# A minibinder for a Cytophagales response regulator

The target is a DNA-binding response regulator from Cytophagales, and the sequence used may cover only part of the protein. The site spans helices, neighbouring loops and a little of a strand, mixing nonpolar side chains with charged ones.

Target sequence: MTHLLLADDHQMILDGLKALLAHEPDLLIMGEAHTGLEVIELANRHAEVLQIIILDINMPGQDGIQTTRYLRKHFPSIRILILSMYNNPVFIRSLMQEGISGYVLKNTGKDELLQAITNISGGSNYFSTEITHLLIPTTKNQQAFPESQLTKRELEILRLLAQGHTTVTIADQLFLSTYTVDTHRKNILSKLNLKNTPALVKYAMEKGLADFKI

The binder consists of two helices joined by a loop.

Starting binder: MSKIEKEFRRQSEKFEKLFEKYRRKARKNGGKPPDPEDYQRFTDAFWSFWRYLFEYRQYKEEKRLQ

Computed backbone of the complex, before any changes:
């Protein structure tokens, strides 16, 4: 019997997932969470028996990486399966670094979700060939996702610039000199083939990078 | 109303009707799926609805940040 928690802020998604999984005899849905705080509360309440959290990373206003990081730190025995529409290697790689057990693209259907749950219940991870191919730095992938070439520090600076922070503020937050922040900004612009900071902000917003703590 | 908002509303209504019909059939069958074709129609509609919800959320978030 595999004990699951479902997390999504949209009740119709939670209801649909329950109906999708209703006839799987080895699964027990112990609860539903609508926010990252509710996920943490339920994980704490059920820490001894909860085995898998199925986490929808696409919830608005919800920092899925921060929620994942918290769960991995405080509840390391609980396995995390991410459901996402994001196929950008930046998001996938960041979540994998936090120690998730699986990542399923929402467009792949029920069979992949069940396979992921089965693998994770058995102590294995689930990352499909589609997911692992997105992480390979091919010319096609680098053209589609040039931000995947950015370093972790460059991604942090990109995000803060997109949120409207100044060079001085970023330098203070990251414990860097303003010279170093400017150097990183110039490198980001070069790697993304962008002309200036306003173009960089627009790019980050279009790619969903502005709202996302890495 | 934007194209994305209109399409999300349409897909949400389509899924709600199909899901309610599916749940009624399942209730008549003791809570078990009514048949494989109905289950497949439900799952296809559910994943499609989820895609439109994602697109709608992206649109709303981009608009909020402006």
């Amino acid at each position: 019997m595999t004990h699951l928690l479902l997390a999504d802020d949209h009740q119709m998604i939670l209801d649909g997932l329950k109906a999708l999984l209703a006839h799987e005899p080895d699964l027990l849905i112990m609860g539903e969470a609508h926010t990252g705080l509710e996920v943490i509360e339920l994980a704490n309440r059920h820490a001894e028996v909860l085995q898998i959290i199925i986490l929808d990373i696409n919830m608005p206003g919800q920092d899925g990486i921060q929620t994942t990081r918290y769960l991995r730190k405080h509840f390391p025995s609980i396995r995390i399966l991410i459901l996402s529409m994001y196929n950008n290697p930046v998001f996938i790689r960041s979540l994998m670094q936090e120690g998730i057990s699986g990542y399923v693209l929402k467009n792949t259907g029920k069979d992949e979700l069940l396979q992921a749950i089965t693998n994770i219940s058995g102590g294995s991870n689930y990352f499909s060939t589609e997911i692992t191919h997105l992480l390979i730095p091919t010319t096609k992938n680098q053209q589609a996702f040039p931000e995947s070439q950015l370093t972790k520090r460059e991604l942090e600076i990109l995000r803060l610039l997109a949120q409207g922070h100044t060079t001085v503020t970023i330098a203070d937050q990251l414990f860097l000199s303003t010279y170093t922040v400017d150097t990183h900004r110039k490198n980001i612009l070069s790697k993304l083939n962008l002309k200036n900071t306003p173009a960089l902000v627009k790019y980050a917003m279009e790619k969903g990078l502005a709202d996302f703590k890495i | 109303m934007s194209k994305i908002e209109k399409e999300f509303r349409r897909q949400s209504e389509k899924f709600e009707k199909l899901f309610e019909k599916y749940r009624r059939k399942a209730r008549k069958n003791g809570g078990k799926p009514p048949d494989p074709e109905d289950y497949q129609r439900f799952t296809d509609a559910f994943w499609s609805f989820w895609r439109y919800l994602f697109e709608y959320r992206q649109y709303k978030e981009e608009k909020r940040l402006q």

All structures and outcomes here are computed, and none has been confirmed by experiment. Each variant carries one or more swaps in the binder and is compared with the working design, the best sequence up to that point.

## The target surface from Met12 to His23

Together, Lys32Tyr, Phe46Tyr and Glu62Tyr are predicted to render the binder far less potent at binding the target. In the starting design, Phe46 lies against the target's Ile13, Gly16 and Leu17, while Lys32 and Glu62 only graze the surface. A hydroxyl may be costly to bury in that nonpolar patch, but the variant cannot be placed reliably and no swap is isolated. The starting binder remains the working design.

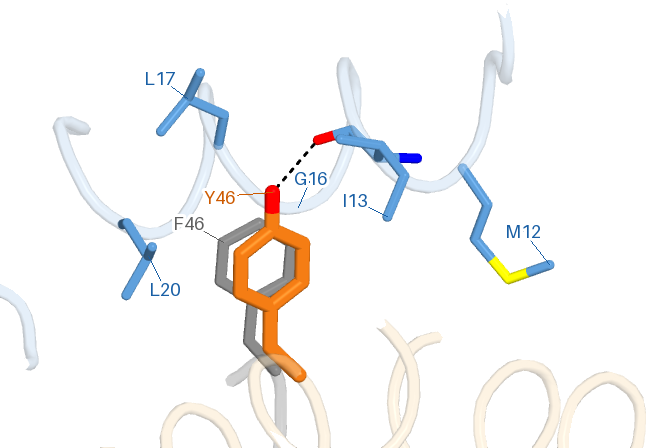
Phe46Tyr is shown near target Ile13, Gly16 and Leu17, with the old side chain gray, the new one orange and the target's residues blue. These views use one predicted model apiece and draw its polar contacts as dashes; the description keeps to bonds found in a majority of the models.

The Phe15Leu variant is expected to bind much less tightly than the working design. Binder Phe15 rests on the target's Met12, and with leucine there, no dependable bound arrangement emerges. Since leucine is also hydrophobic, the likely lesson is that the size or flat face of the ring matters. Methionine often packs well against aromatic rings.

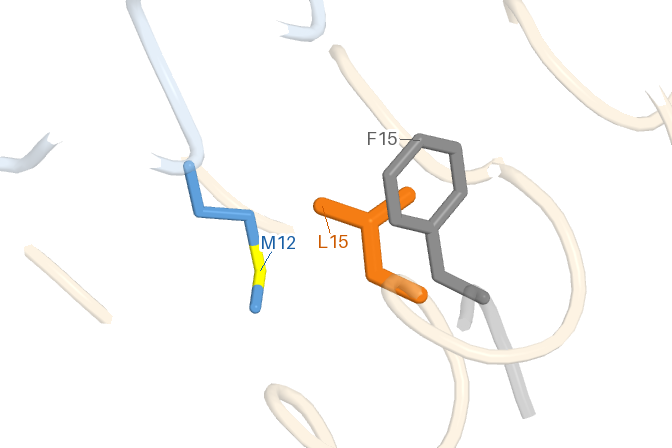
Phe15Leu is shown beside target Met12.

Modelled binding after Phe15Tyr, Phe42Gln and Gln58Met is far weaker. Beforehand, binder Phe42 covers the target's Gly16, Ala19 and Leu20, Phe15 meets Met12, and Gln58 just brushes Tyr86. A polar glutamine seems a poor cover for that nonpolar helix face, although the variant's position is too uncertain to tell the swaps apart.

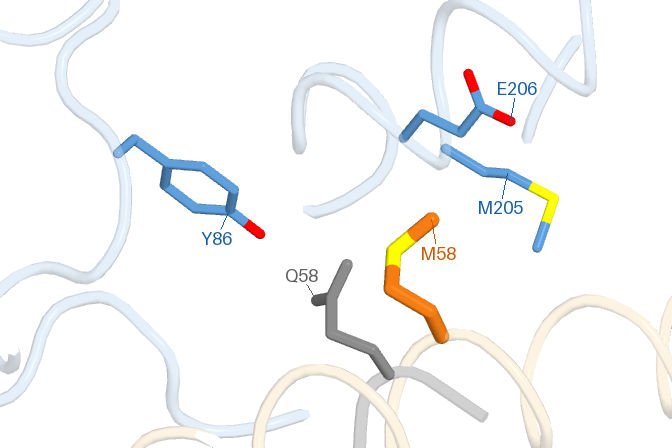
Gln58Met is shown with target Tyr86, Met205 and Glu206.

Pairing Ser12Leu with Phe46Leu sharply weakens predicted affinity. Binder Ser12 hardly reaches the target's Met12, so leucine adds bulk at the margin, while the swap at position 46 removes bulk over target Ile13, Gly16 and Leu17. The new contacts cannot be read with confidence, and either swap, or their combination, could be responsible.

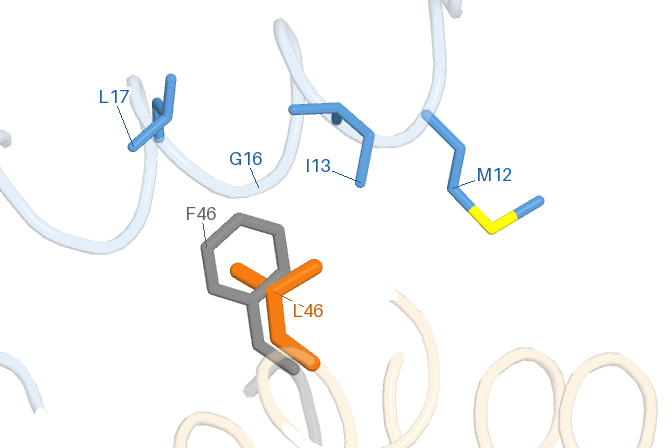
Phe46Leu is laid onto the earlier design's pose, near target Met12, Ile13, Gly16 and Leu17.

Phe19Asp, Tyr39Ile and Arg51Asn amount to a large computed regression from the working design. Binder Phe19 normally lies across target Asp15, Gly16 and Ala19, Tyr39 hydrogen-bonds to Lys110 and the Leu20 backbone, and Arg51 leans on Met85. The variant finds no clear seat on the target. Plausible causes include a negative charge beside target Asp15 and an isoleucine side chain that cannot form hydrogen bonds. The starting sequence still stands.

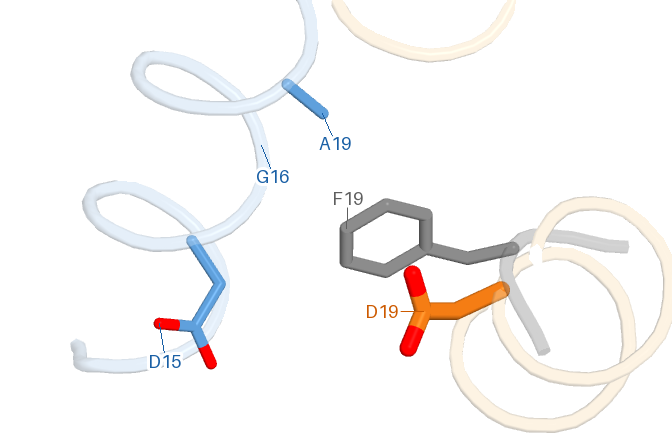
Phe19Asp is overlaid on the earlier pose beside target Asp15, Gly16 and Ala19.

## The target's Asp9 loop and the binder's second helix

Arg57His is predicted to make the binder less potent at binding. Arginine forms a salt bridge with the target's Asp9 and lies against Pro60, whereas histidine touches and hydrogen-bonds to target His10. Elsewhere, binder Tyr39 loses its hydrogen bond to target Lys110, and binder Trp47 trades contact with Lys106 for Thr108. The shorter, mostly neutral histidine apparently cannot make up for the charge pair, so arginine stays.

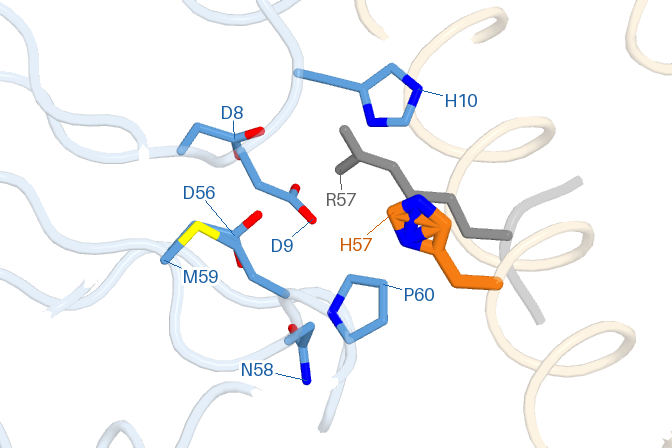
Arg57His is shown among target residues including Asp9, His10 and Pro60.

The variant with Phe15Val, Phe46Tyr and Phe49Leu is expected to bind far less tightly than the working design. The original rings meet adjoining parts of the target, with binder Phe49 spanning His10, Met12 and Ile13. Shrinking positions 15 and 49 while adding polarity at 46 may undo that fit. No trustworthy complex is available to show which change matters most.

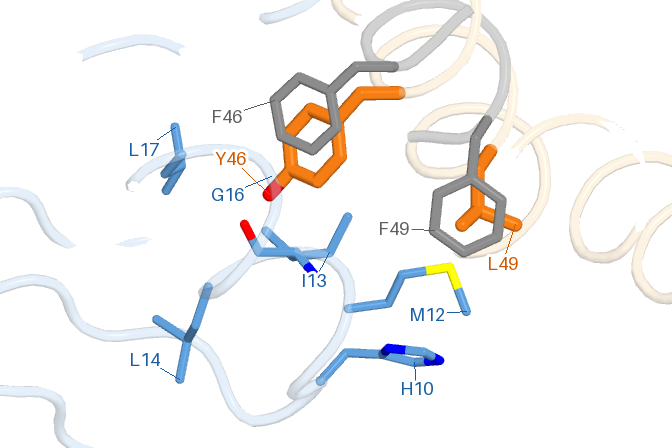
Phe46Tyr and Phe49Leu are laid onto the earlier pose, near target His10, Met12, Ile13 and Leu17.

Predicted binding after Gln40Asp is stronger. Neither glutamine nor aspartate keeps a steady hold on the target here, so direct contacts do not explain the gain. Binder Phe46 and Trp47 both pick up contact with the target's Leu20, which suggests a small adjustment in how the helix sits. Asp40 joins the working design.

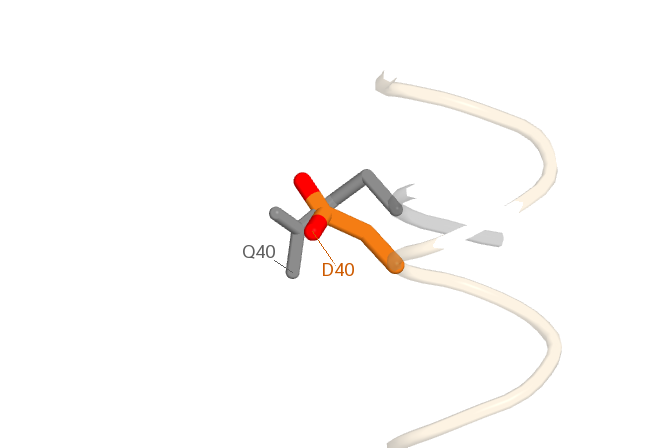
Gln40Asp is shown with no target residue near enough to draw.

Combining Arg57Val with Glu61Lys weakens modelled affinity. Valine gives up the salt bridge to the target's Asp9 and only skims His10, while Lys61 makes a new bridge to target Asp211. Binder Phe19 gains contact with Met12, and Tyr22 and Tyr39 with His23, but Arg51 leaves Met85. The gains seem not to repay the loss at Asp9, and both swaps are set aside.

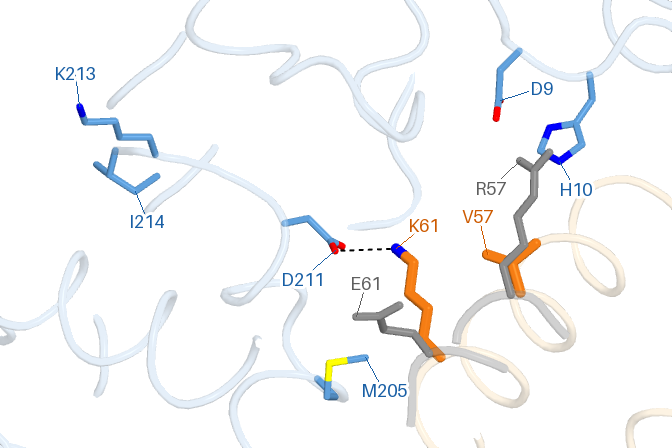
Arg57Val and Glu61Lys are shown with target Asp9, His10, Met205 and Asp211.

Phe49Trp, Leu53Pro and Glu62Asp mark a steep predicted decline from the working design. Binder Phe49 and Leu53 both sit against the target's His10 and Ile13, while Glu62 lies near the like-charged target Glu206. Proline tends to break helices and tryptophan needs extra room. Either could explain why no definite binding mode appears, though neither is tested alone.

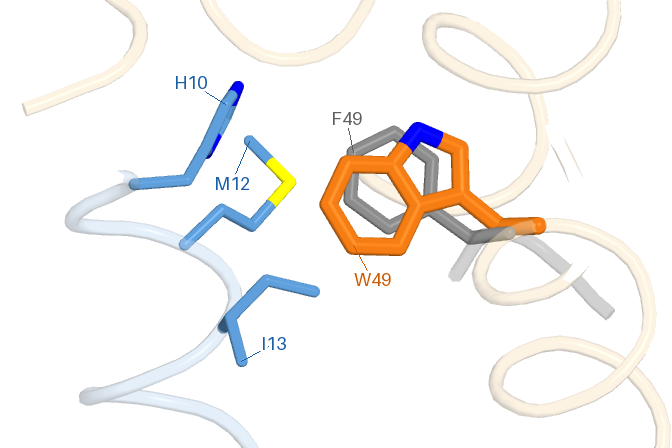
Phe49Trp is superimposed on the earlier pose beside target His10, Met12 and Ile13.

Phe49Lys with Arg57Ala is expected to leave the binder much less potent at binding. Lysine puts a charge where a ring covered the target's His10, Met12 and Ile13, and alanine cannot pair with target Asp9. Both changes probably cost something, but the variant's placement is too doubtful to divide the effect. The working design is unchanged.

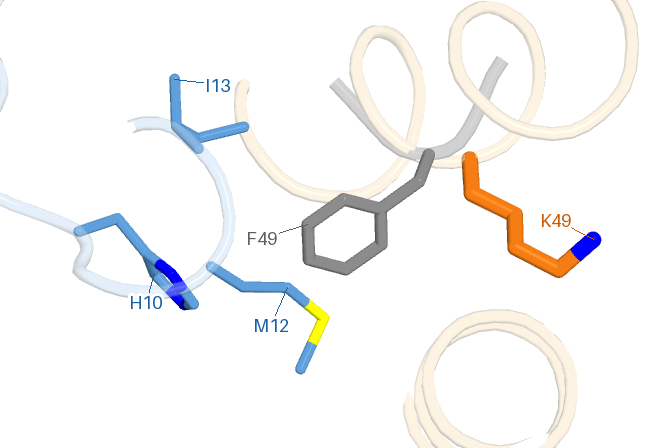
Phe49Lys is laid onto the earlier pose near target His10, Met12 and Ile13.

## The middle and margins of the interface

The Glu16Thr variant is predicted to bind about as tightly as the working design. Threonine touches the target's Met12 as glutamate does, and binder Phe19 now reaches Met12 too. This contact seems to need neither a negative charge nor a long side chain. With no clear gain, Glu16 is kept.

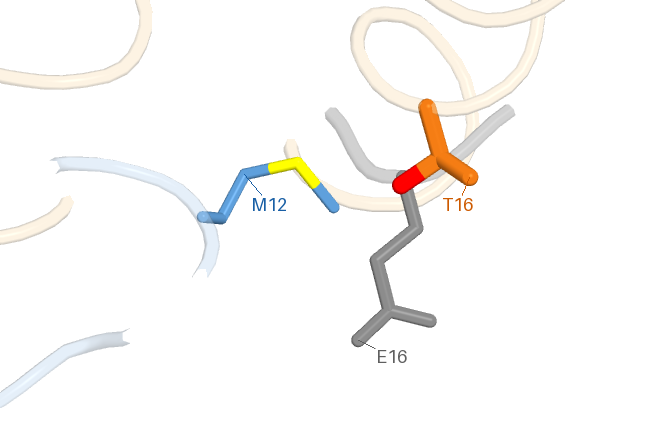
Glu16Thr is shown next to target Met12.

Computed binding after Phe46Tyr alone is weaker. Tyrosine still meets the target's Ile13, Gly16 and Leu17 and adds a hydrogen bond to the Ile13 backbone, but loses Leu20. Binder Trp50 exchanges target Leu17 for Met85, and Arg57 gains salt bridges to target Asp8 and Asp56. The added polar contacts apparently fail to offset a hydroxyl in nonpolar surroundings and the altered packing, so the swap is dropped.

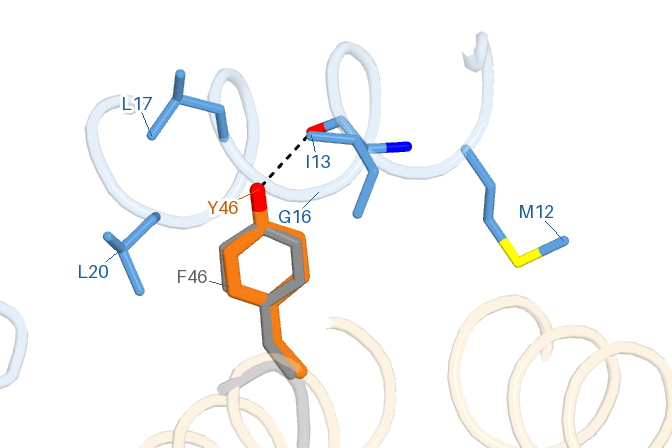
Phe46Tyr is shown with target Met12, Ile13, Gly16, Leu17 and Leu20.

Tyr22Leu with Arg57Glu greatly lowers predicted affinity. Binder Tyr22 has no lasting target contact, whereas Arg57 pairs with the target's Asp9. Glutamate would turn that attraction into repulsion, a reading consistent with the other losses on replacing Arg57. The bound structure is unresolved, however, and Tyr22 could matter to the binder's own fold.

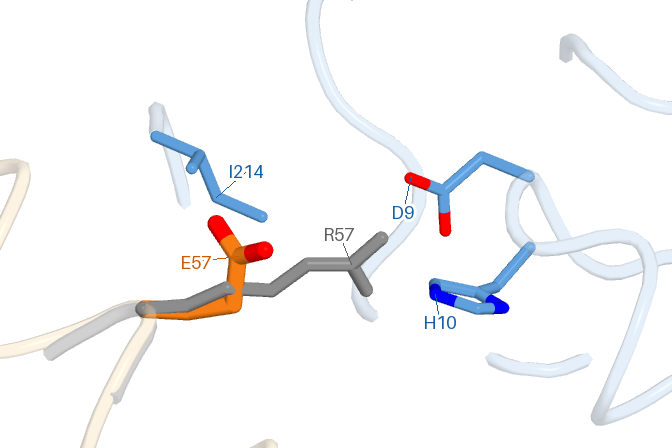
Arg57Glu is overlaid on the earlier pose near target Asp9, His10 and Ile214.

Lys32Phe is a modelled step back from the working design. In the binder's loop, lysine only brushes the target's His23, while phenylalanine settles against it. Meanwhile binder Tyr39 loses its packing against target Leu20, and binder Glu61 comes close to the negatively charged target Asp211. A contact at the margin may thus come at the expense of fit elsewhere. Lys32 stays.

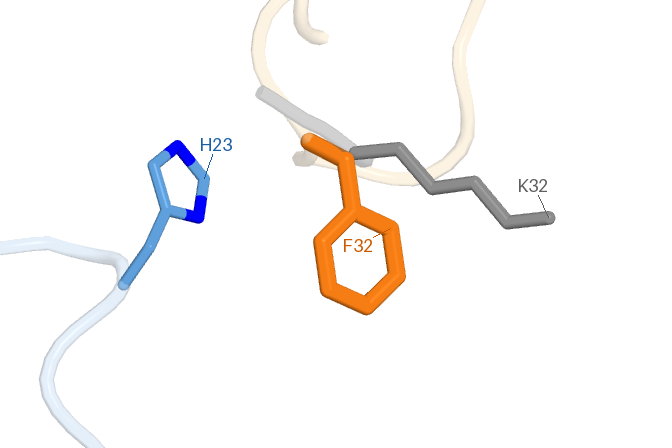
Lys32Phe is shown beside target His23.

## The target surface from Lys106 to Leu113

Thr43Ala, Phe46Leu and Trp50Met together are predicted to render the binder more potent at binding. Position 43 shifts from the target's Leu20 to Lys110. Leu46 keeps target Gly16 and Leu17 but releases Ile13 and Leu20, and Met50 keeps target Ile13 and Lys106 but releases Leu17 and Leu83. In return, binder Asp40 forms a salt bridge with target Lys110, and Trp47 reaches Lys110 and Leu113.

The smaller side chains may let the helix settle toward this patch, though no single swap can claim the gain. Phe46Leu fared badly alongside Ser12Leu, which shows how little a combined result says about one member. All three swaps enter the working design.

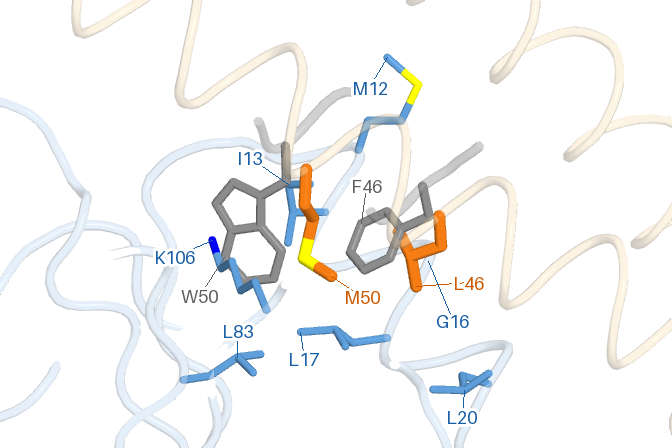
Trp50Met and Phe46Leu are shown with target Ile13, Gly16, Leu17, Leu83 and Lys106.

The variant with Lys14Arg and Trp47Phe is expected to bind more tightly than the working design. Position 14 has no steady target contact in either form. Phe47 retains the target's Lys106, Gly109, Lys110 and Leu113, giving up Leu20, Asn107 and a hydrogen bond to the Lys106 backbone. Binder Phe49 also loses Met12, and Leu53 loses Ile13. The smaller ring may fit more easily, but the contacts do not explain the gain and neither swap is isolated. Both are kept.

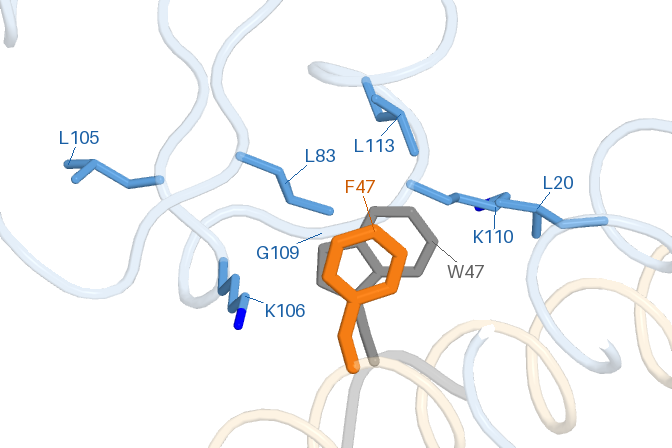
Trp47Phe is shown with target Leu20, Lys106, Gly109, Lys110 and Leu113.

## The interface as a whole

The best design overall carries Lys14Arg, Gln40Asp, Thr43Ala, Phe46Leu, Trp47Phe and Trp50Met. It is predicted to bind far better than the starting binder, with a confidently modelled interface.

Final binder: MSKIEKEFRRQSERFEKLFEKYRRKARKNGGKPPDPEDYDRFADALFSFMRYLFEYRQYKEEKRLQ

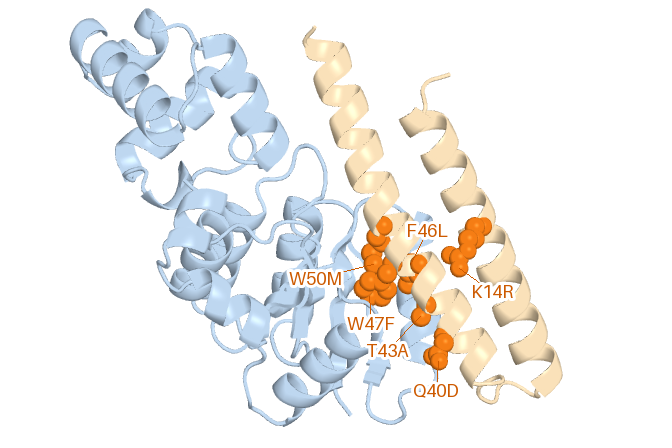
The final complex is shown with the target pale blue, the binder pale orange and the side chains that differ from the start as orange spheres.

The predictions favor a nonpolar binder face along the target's His10 to Leu20, supplied by Phe15, Phe19, Phe42, Leu46, Phe49, Met50 and Leu53. The case for an aromatic ring is clearest at position 15, while position 16 accepts glutamate or threonine. Binder Tyr39 adds a hydrogen bond to the target's Leu20 backbone, and Arg51 and Phe54 cover the loop around target Met85.

They also favor complementary charges on either side of that face, with binder Arg57 against target Asp9 and binder Asp40 against target Lys110. Between them, moderate size does well in combination: alanine at 43, leucine at 46, phenylalanine at 47 and methionine at 50.

The predictions argue against replacing Arg57, shrinking Phe15, and placing tyrosine at 46 or phenylalanine at 32. Less directly, since the evidence comes from combined swaps, they discourage polar or charged side chains at 19, 42 and 49, and proline within the second helix.